Mutating a minibinder against a Bacillaceae DUF3231 family protein

The target is a DUF3231 family protein from Bacillaceae.

Target sequence: MRNPFEAIKETIKNFADNEPKPPLHVGEVMDLWTLYTAFHEAHSLYYIALNMTTDPELLHTIHTAIEGSREDTKMIEDFLLKEGVPLPLTNAEKPLSNPDSVPEGVKLTDDEIANLISVKVAAV

Starting binder sequence: SKFRRLRRLYRRQRGNAAAVLLLRAYYAKRDGDDEIMEEAIERARELAEEAGVVDEVEEVVELILN

Structure prediction before any mutation:
């Protein structure tokens, strides 16, 4: 239950006003890579959920999450590139517009889908 | 209730994104990129409303601008 706003306040206070702008340090890079990777993984799970559920409220929630995740991932990517940090390899799963090839053996209910996404992303 | 947990997770993700935007705003300020700084702050405020972290975001904005 770490508060990211407290972490940022500590970061800002550690930068002396009279010093040159430091590059992103290793802790910040690790945090940004972790978020970037987590957003990509969640994004893949969102697409899996789109092809398994018929619940219109879950579908709406997933579509909203996809839009936000895409925006947030793009923002983090742009920031990392601006600061000269290479992107982590997150291409294990490409965006699929229709993952009909997902095996039927993945028989996840709507509840299992929501829990899986929540557990996987919360672990970050 | 399961949908509530998913929505809570999404809101936390938006709060984390707001935090990143604040860090970006600070780095932009240090670069002298005021337009980027202001855009990042504005976007962080939008996410703060969605994520329910308005007070937290405004406190960091104060540190960035002062």

All structures here are predicted, and each effect on binding is a computed judgment of the modelled interface, not a measurement.

The first mutant carries R14→N, Y26→V and L63→E. In the starting binder, R14 forms salt bridges with target E71 and D72, Y26 rests on target I12 and F15, and L63 lies against target K9, I12 and K13. Computed binding falls far below the start. No reliable pose emerges, though losing charge pairing and hydrophobic cover together is a plausible cause.

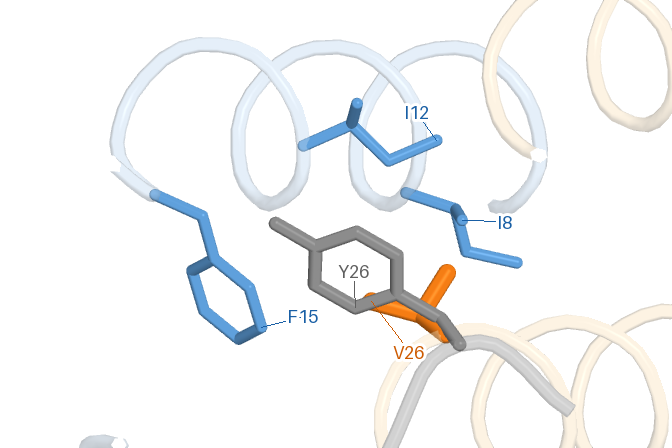
Y26→V beside target I8, I12 and F15, with the old side chain gray, the new one orange and target residues blue. The close-ups each come from a single predicted structure, whose polar contacts are dashed; only those that persist from model to model count as bonds in the text.

N16→H, A19→V and D31→N alter binder residues that touch, respectively, target L35, target P4 and F5, and target K21 and K82, the latter pair through salt bridges. The combination is predicted to be very damaging. H16 keeps its contact and V19 adds target I8, but neutral N31 loses both bridges. Lost charge pairing or crowding at position 19 may be responsible.

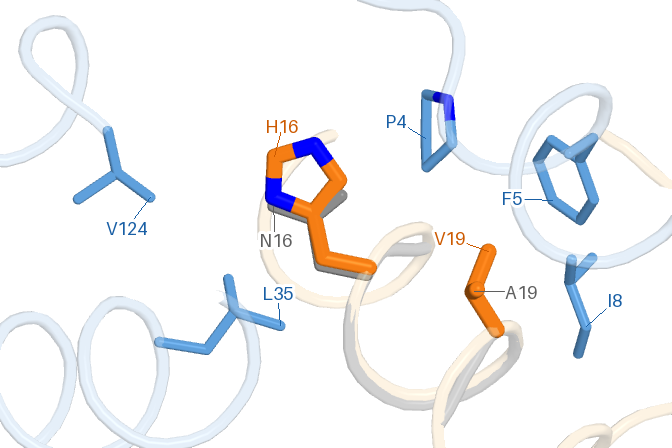
A19→V and N16→H with target P4, F5, I8 and L35.

Y26→W and Y27→F exchange neighboring aromatics. Y26 covers target I12 and F15, while Y27 lies among target K21, P22, L24, F79 and E83 and hydrogen-bonds to target E28. This mutant ranks lower than the start. W26 keeps the same partners, but F27, lacking a hydroxyl, loses the hydrogen bond and target K21 and P22. Position 27 may need a polar tip.

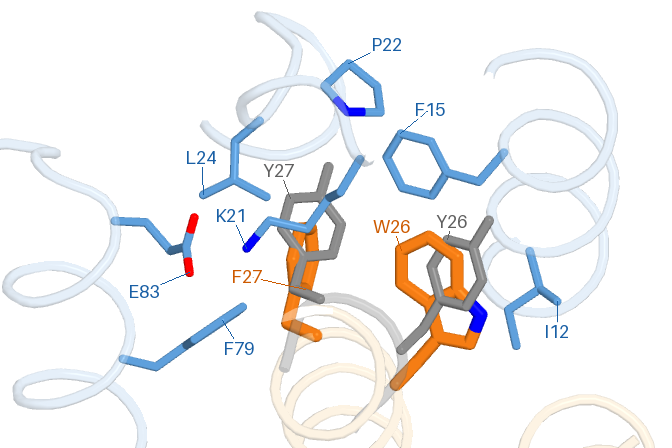
Y27→F and Y26→W with target I12, F15, K21, P22, L24, F79 and E83.

The next mutant pairs R7→E with Q13→L. Binder R7 only grazes target E57 and T61; Q13 contacts target F39 and V121 and hydrogen-bonds to target Y46. Computed binding goes up, and this becomes the running best. L13 gives up the hydrogen bond but keeps both hydrophobic partners. Since E7 sits near the like charge of target E57, leucine is the likelier contributor, although neither mutation is tested alone.

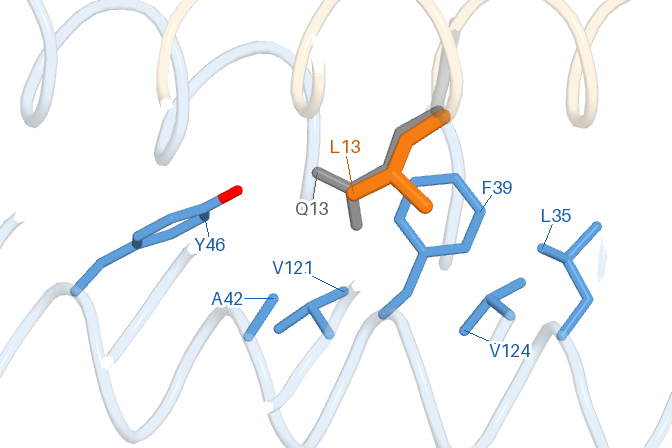
Q13→L with target L35, F39, Y46 and V121.

L13→V shortens the side chain on target F39 and V121, and E56→L replaces a third-helix glutamate on target F5. The pair ranks below the running best. L56 still meets target F5, while V13 trades target V121 for V124. Valine, branched close to the backbone, may fill this site less well.

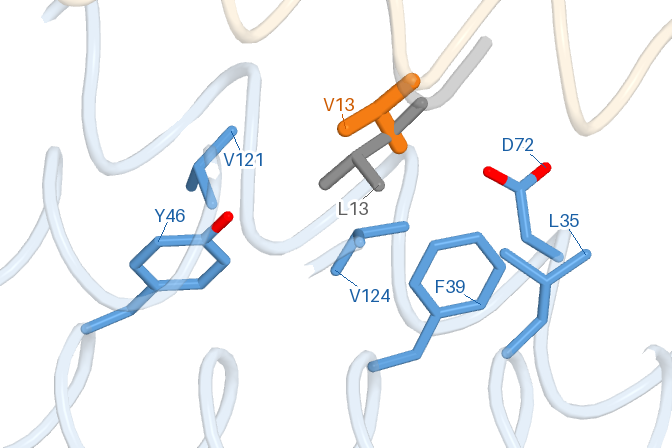
L13→V with target F39, V121 and V124.

L13→I comes with R30→L and I36→F. Binder L13 sits on target F39 and V121, R30 touches target K21 and hydrogen-bonds to the backbone of target E19, and I36 has no consistent partner. Predicted binding drops sharply. The model cannot place this binder with confidence, so contacts offer no explanation, though leucine could not supply the hydrogen bond of R30.

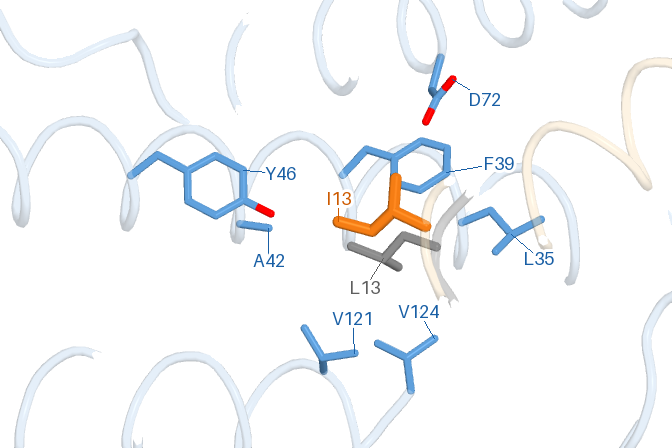
L13→I with target L35, F39, V121 and V124.

R12→I, L13→F and V57→L change residues that respectively hydrogen-bond to the backbone of target A122, contact target F39 and V121, and contact target F5. Together they are predicted to be damaging. I12 loses the hydrogen bond and touches target M1, F13 additionally reaches target A42, and L57 stays on target F5. The extra bulk perhaps fails to repay the lost polar contact.

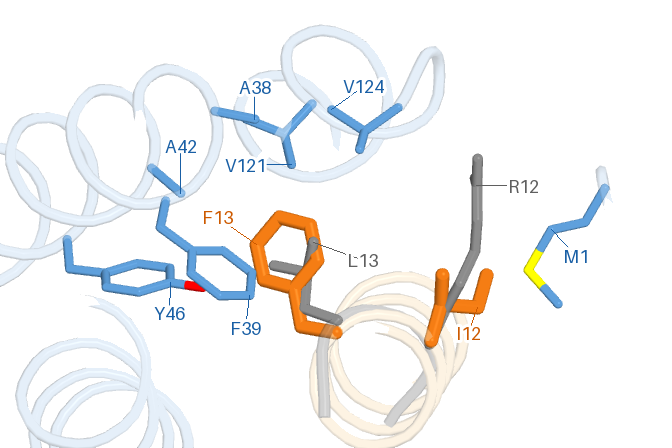
L13→F and R12→I with target M1, F39, A42 and V121.

L9→A trims a side chain lying on target I117 and V121, and R30→K alters the residue linked to the backbone of target E19. The mutant ranks higher, and both mutations join the running best. K30 hydrogen-bonds to the backbones of target A16 and E19, A9 meets target S118 and V121, and binder A17 gains target F39. Better loop anchoring or a closer-seated helix could account for the gain.

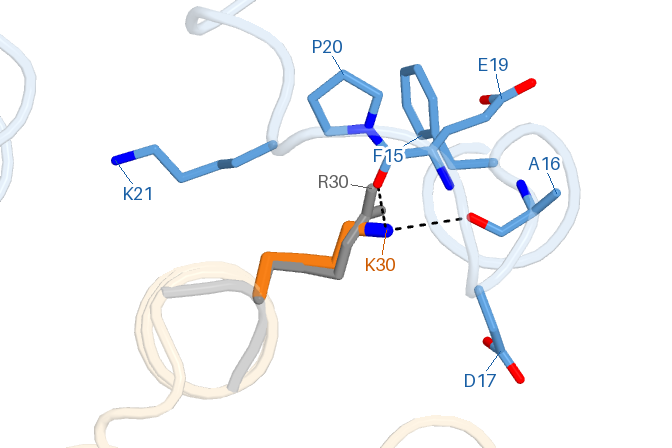
R30→K with target A16, E19 and K21.

F3→Y, L22→A and L63→Y follow. Binder F3 touches target D55, E57, L58, D110 and A114; L22 touches target F5; and L63 touches target K9, I12 and K13. The set is predicted to be tolerated, with little change, and is not carried forward. Y3 adds a hydrogen bond to target D55, A22 loses its partner, and Y63 retains target K9 and I12. Gains and losses may cancel.

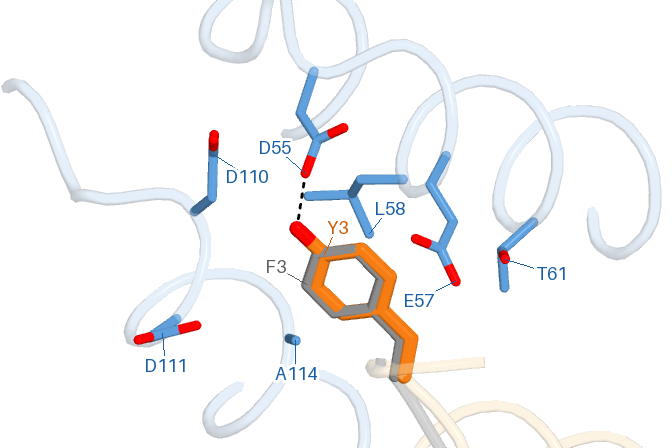
F3→Y with target D55, E57, L58, D110 and A114.

R14→K, G15→A and A17→R cluster in the first helix. R14 touches target G68 and bridges to target E71 and D72, G15 scarcely reaches target F5, and A17 sits against target F39 and D72. Computed binding goes down steeply. R17 takes up a bridge to target D72, but K14 finds no lasting contact. Keeping the charge at position 14 seems insufficient, and the bulky R17 may displace it.

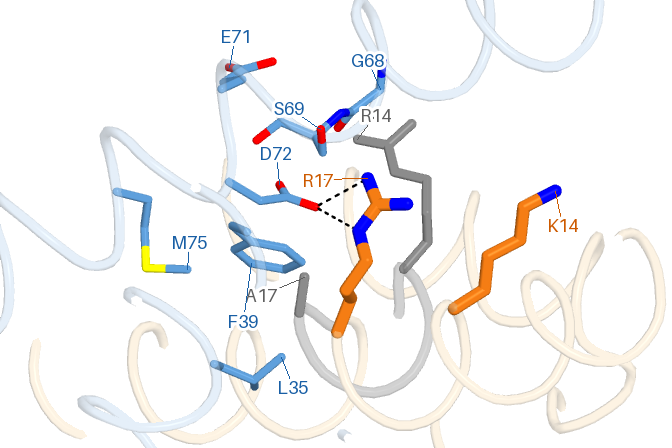
A17→R and R14→K with target F39, G68, E71 and D72.

R5→L and Y27→L both introduce leucine. Binder R5 hydrogen-bonds to target N115, and Y27, packed between target K21 and F79, now does so to the backbone of target P22. The result ranks lower than the running best. Both bonds disappear, although L5 forms a backbone bond with target S118. L27 retains target F79 and E83 but leaves target K21, P22 and L24, again suggesting that this loop prefers a long, polar-tipped partner.

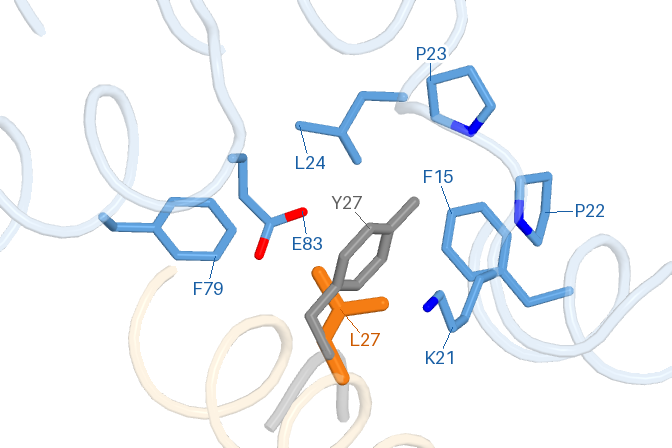
Y27→L with target F15, K21, P22, L24, F79 and E83.

L6→P and A19→R replace a leucine set among target T61, A114 and I117 and an alanine against target P4 and F5. The predicted damage is large. P6 keeps only target A114, while R19 retains its partners and bridges to the target's D31. Proline probably distorts the helix, and arginine, like valine earlier, may be too big for position 19.

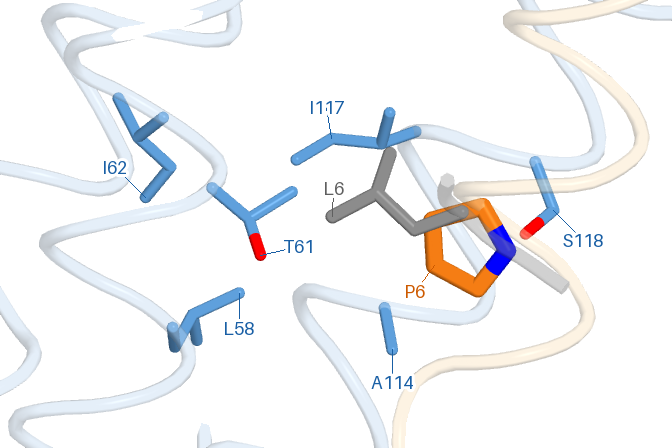
L6→P with target L58, T61, A114, I117 and S118.

L13→A and R14→F act on adjacent residues, one touching target F39, V121 and V124, the other bridging to target E71 and D72. Computed binding goes down. A13 hardly reaches the hydrophobic patch, and F14 keeps only target G68. Each mutation appears to remove the chemistry its site calls for.

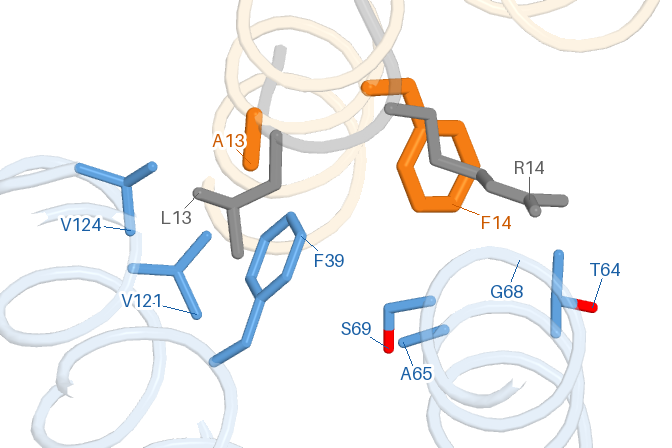
L13→A and R14→F with target F39, G68, V121 and V124.

Another mutant combines Y10→F, L23→W and E59→F. Binder Y10 lies over target T64, A65 and G68, L23 contacts target I8 and F79, and E59 bridges to target K9 near the like charge of target E6. It ranks about level with the running best, which stands. F10 shifts toward target Y46, T61, I117 and V121, W23 adds target A7 and E28, and F59 stays on target K9 without the bridge. These sites seem able to accommodate aromatic rings.

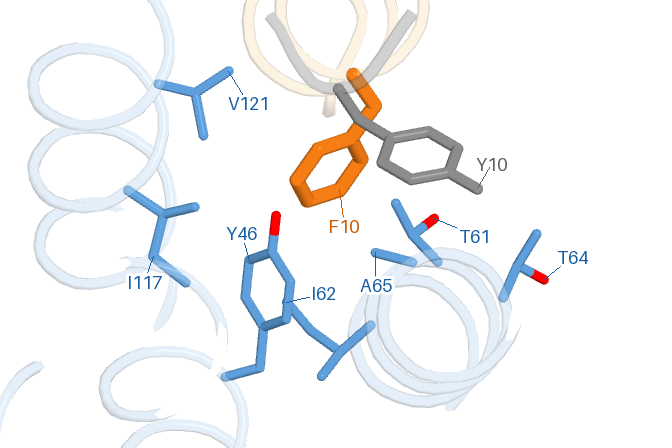
Y10→F with target Y46, T61, T64, A65, I117 and V121.

V53→L and E56→F enlarge two binder residues that both touch target F5. The pair is predicted to be damaging. Neither gains a partner, and the distant binder R14 loses its bridge to target E71. Added bulk may nudge the binder, but the local contacts leave the decline unexplained.

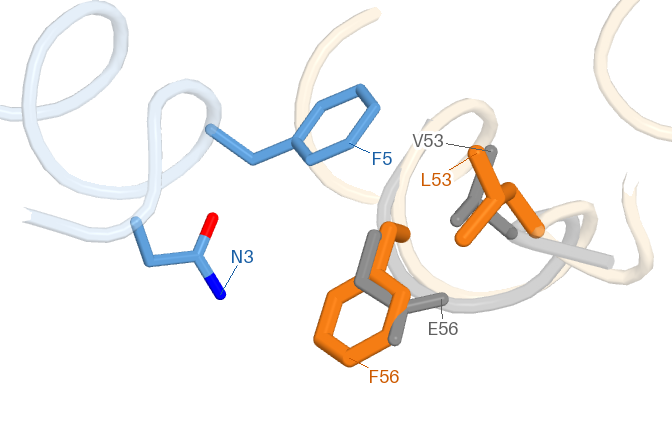
E56→F and V53→L with target N3 and F5.

Y10→N, L13→I and R24→T change residues lying respectively on target T64, A65 and G68, on target F39, V121 and V124, and on target F79. This mutant ranks far lower. N10 exchanges its packing for a hydrogen bond to target Y46, I13 swaps target V124 for L35, and T24 stays on target F79. Binder R14 loses both salt bridges, perhaps because the ring at position 10 helped seat the helix.

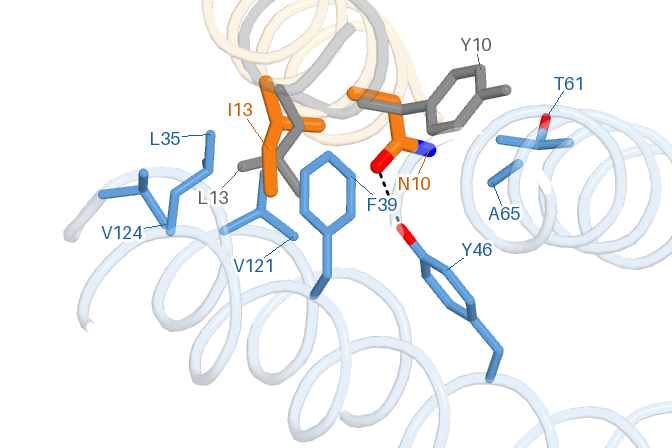
L13→I and Y10→N with target L35, F39, Y46, A65 and V121.

K2→P, F3→A and Y27→R involve both ends of the first helix. Binder K2 bridges to target D55 and contacts target E57, F3 spans target D55, E57, L58, D110 and A114, and Y27 hydrogen-bonds to the backbone of target P22. The trio is predicted to be advantageous and becomes the running best. P2 rests on target D110 and D111, and A3 keeps target E57 and L58. R27 preserves the hydrogen bond and adds a salt bridge to target E83, which plausibly outweighs its nearness to the positive target K21. Proline may also help, since it suits a helix's first turn.

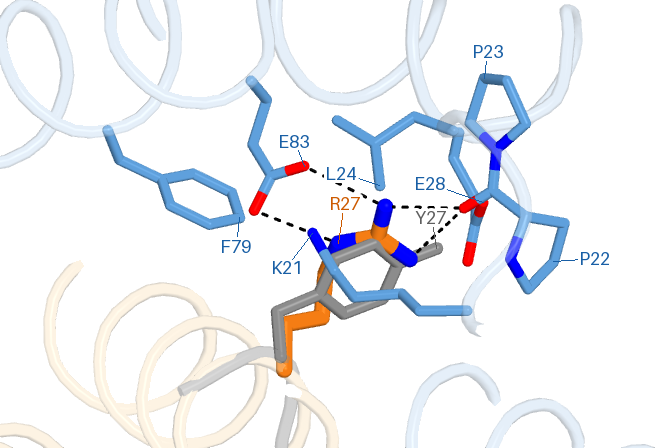
Y27→R with target K21, P22, L24, F79 and E83.

L6→H, L22→V and D31→W replace binder residues that respectively contact target L58, T61 and I117, touch target F5, and bridge to target K21. Computed binding falls below the running best. H6 trades target T61 for Y46 and A114, V22 keeps its partner, and W31 touches target K21 without a bridge. A polar ring in a hydrophobic site and the lost charge pair are both possible causes.

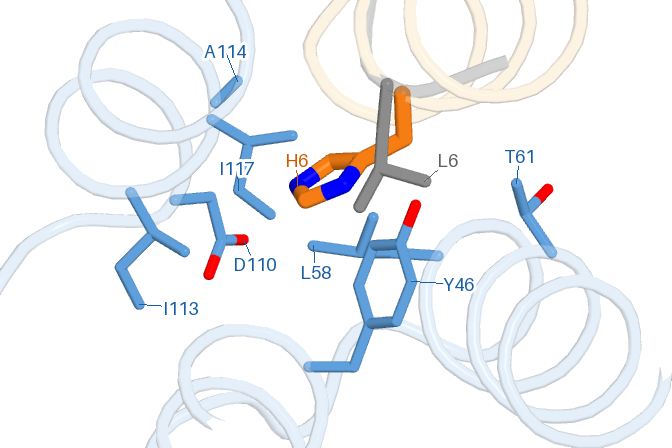
L6→H with target Y46, L58, T61, A114 and I117.

The best design overall carries K2→P, F3→A, R7→E, L9→A, Q13→L, Y27→R and R30→K. It has a confidently modelled interface and ranks far higher than the start in predicted binding.

Final binder sequence: SPARRLERAYRRLRGNAAAVLLLRAYRAKKDGDDEIMEEAIERARELAEEAGVVDEVEEVVELILN

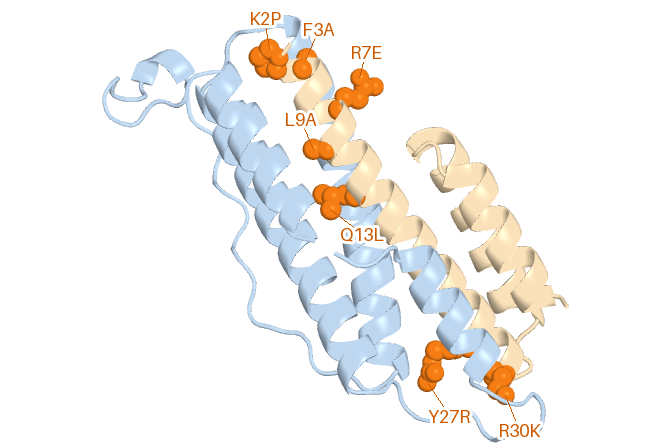
The whole final complex, with the target pale blue, the binder pale orange and side chains that differ from the start as orange spheres.

Because the mutations come in groups, preferences at single positions are inferences. The predictions favor a long first helix with hydrophobic anchors: leucine at 6 against target L58, T61 and I117, an aromatic ring at 10 near target A65, and leucine at 13 against target F39 and V121. Binder V20 and Y26 extend this cover to target M75, F79, I12 and F15, while the third helix rests on target F5 and K9.

Among polar contacts, they favor arginine at 14 for target E71 and D72, arginine at 27 for target E83 and the P22 backbone, lysine at 30 for the backbones of target A16 and E19, and aspartate at 31 for target K21. Alanine suffices at binder positions 3 and 9. The predictions argue against enlarging binder A17, A19 or the third-helix residues facing target F5, placing proline at 6, replacing L13, and removing the polar groups at 14, 27, 30 and 31.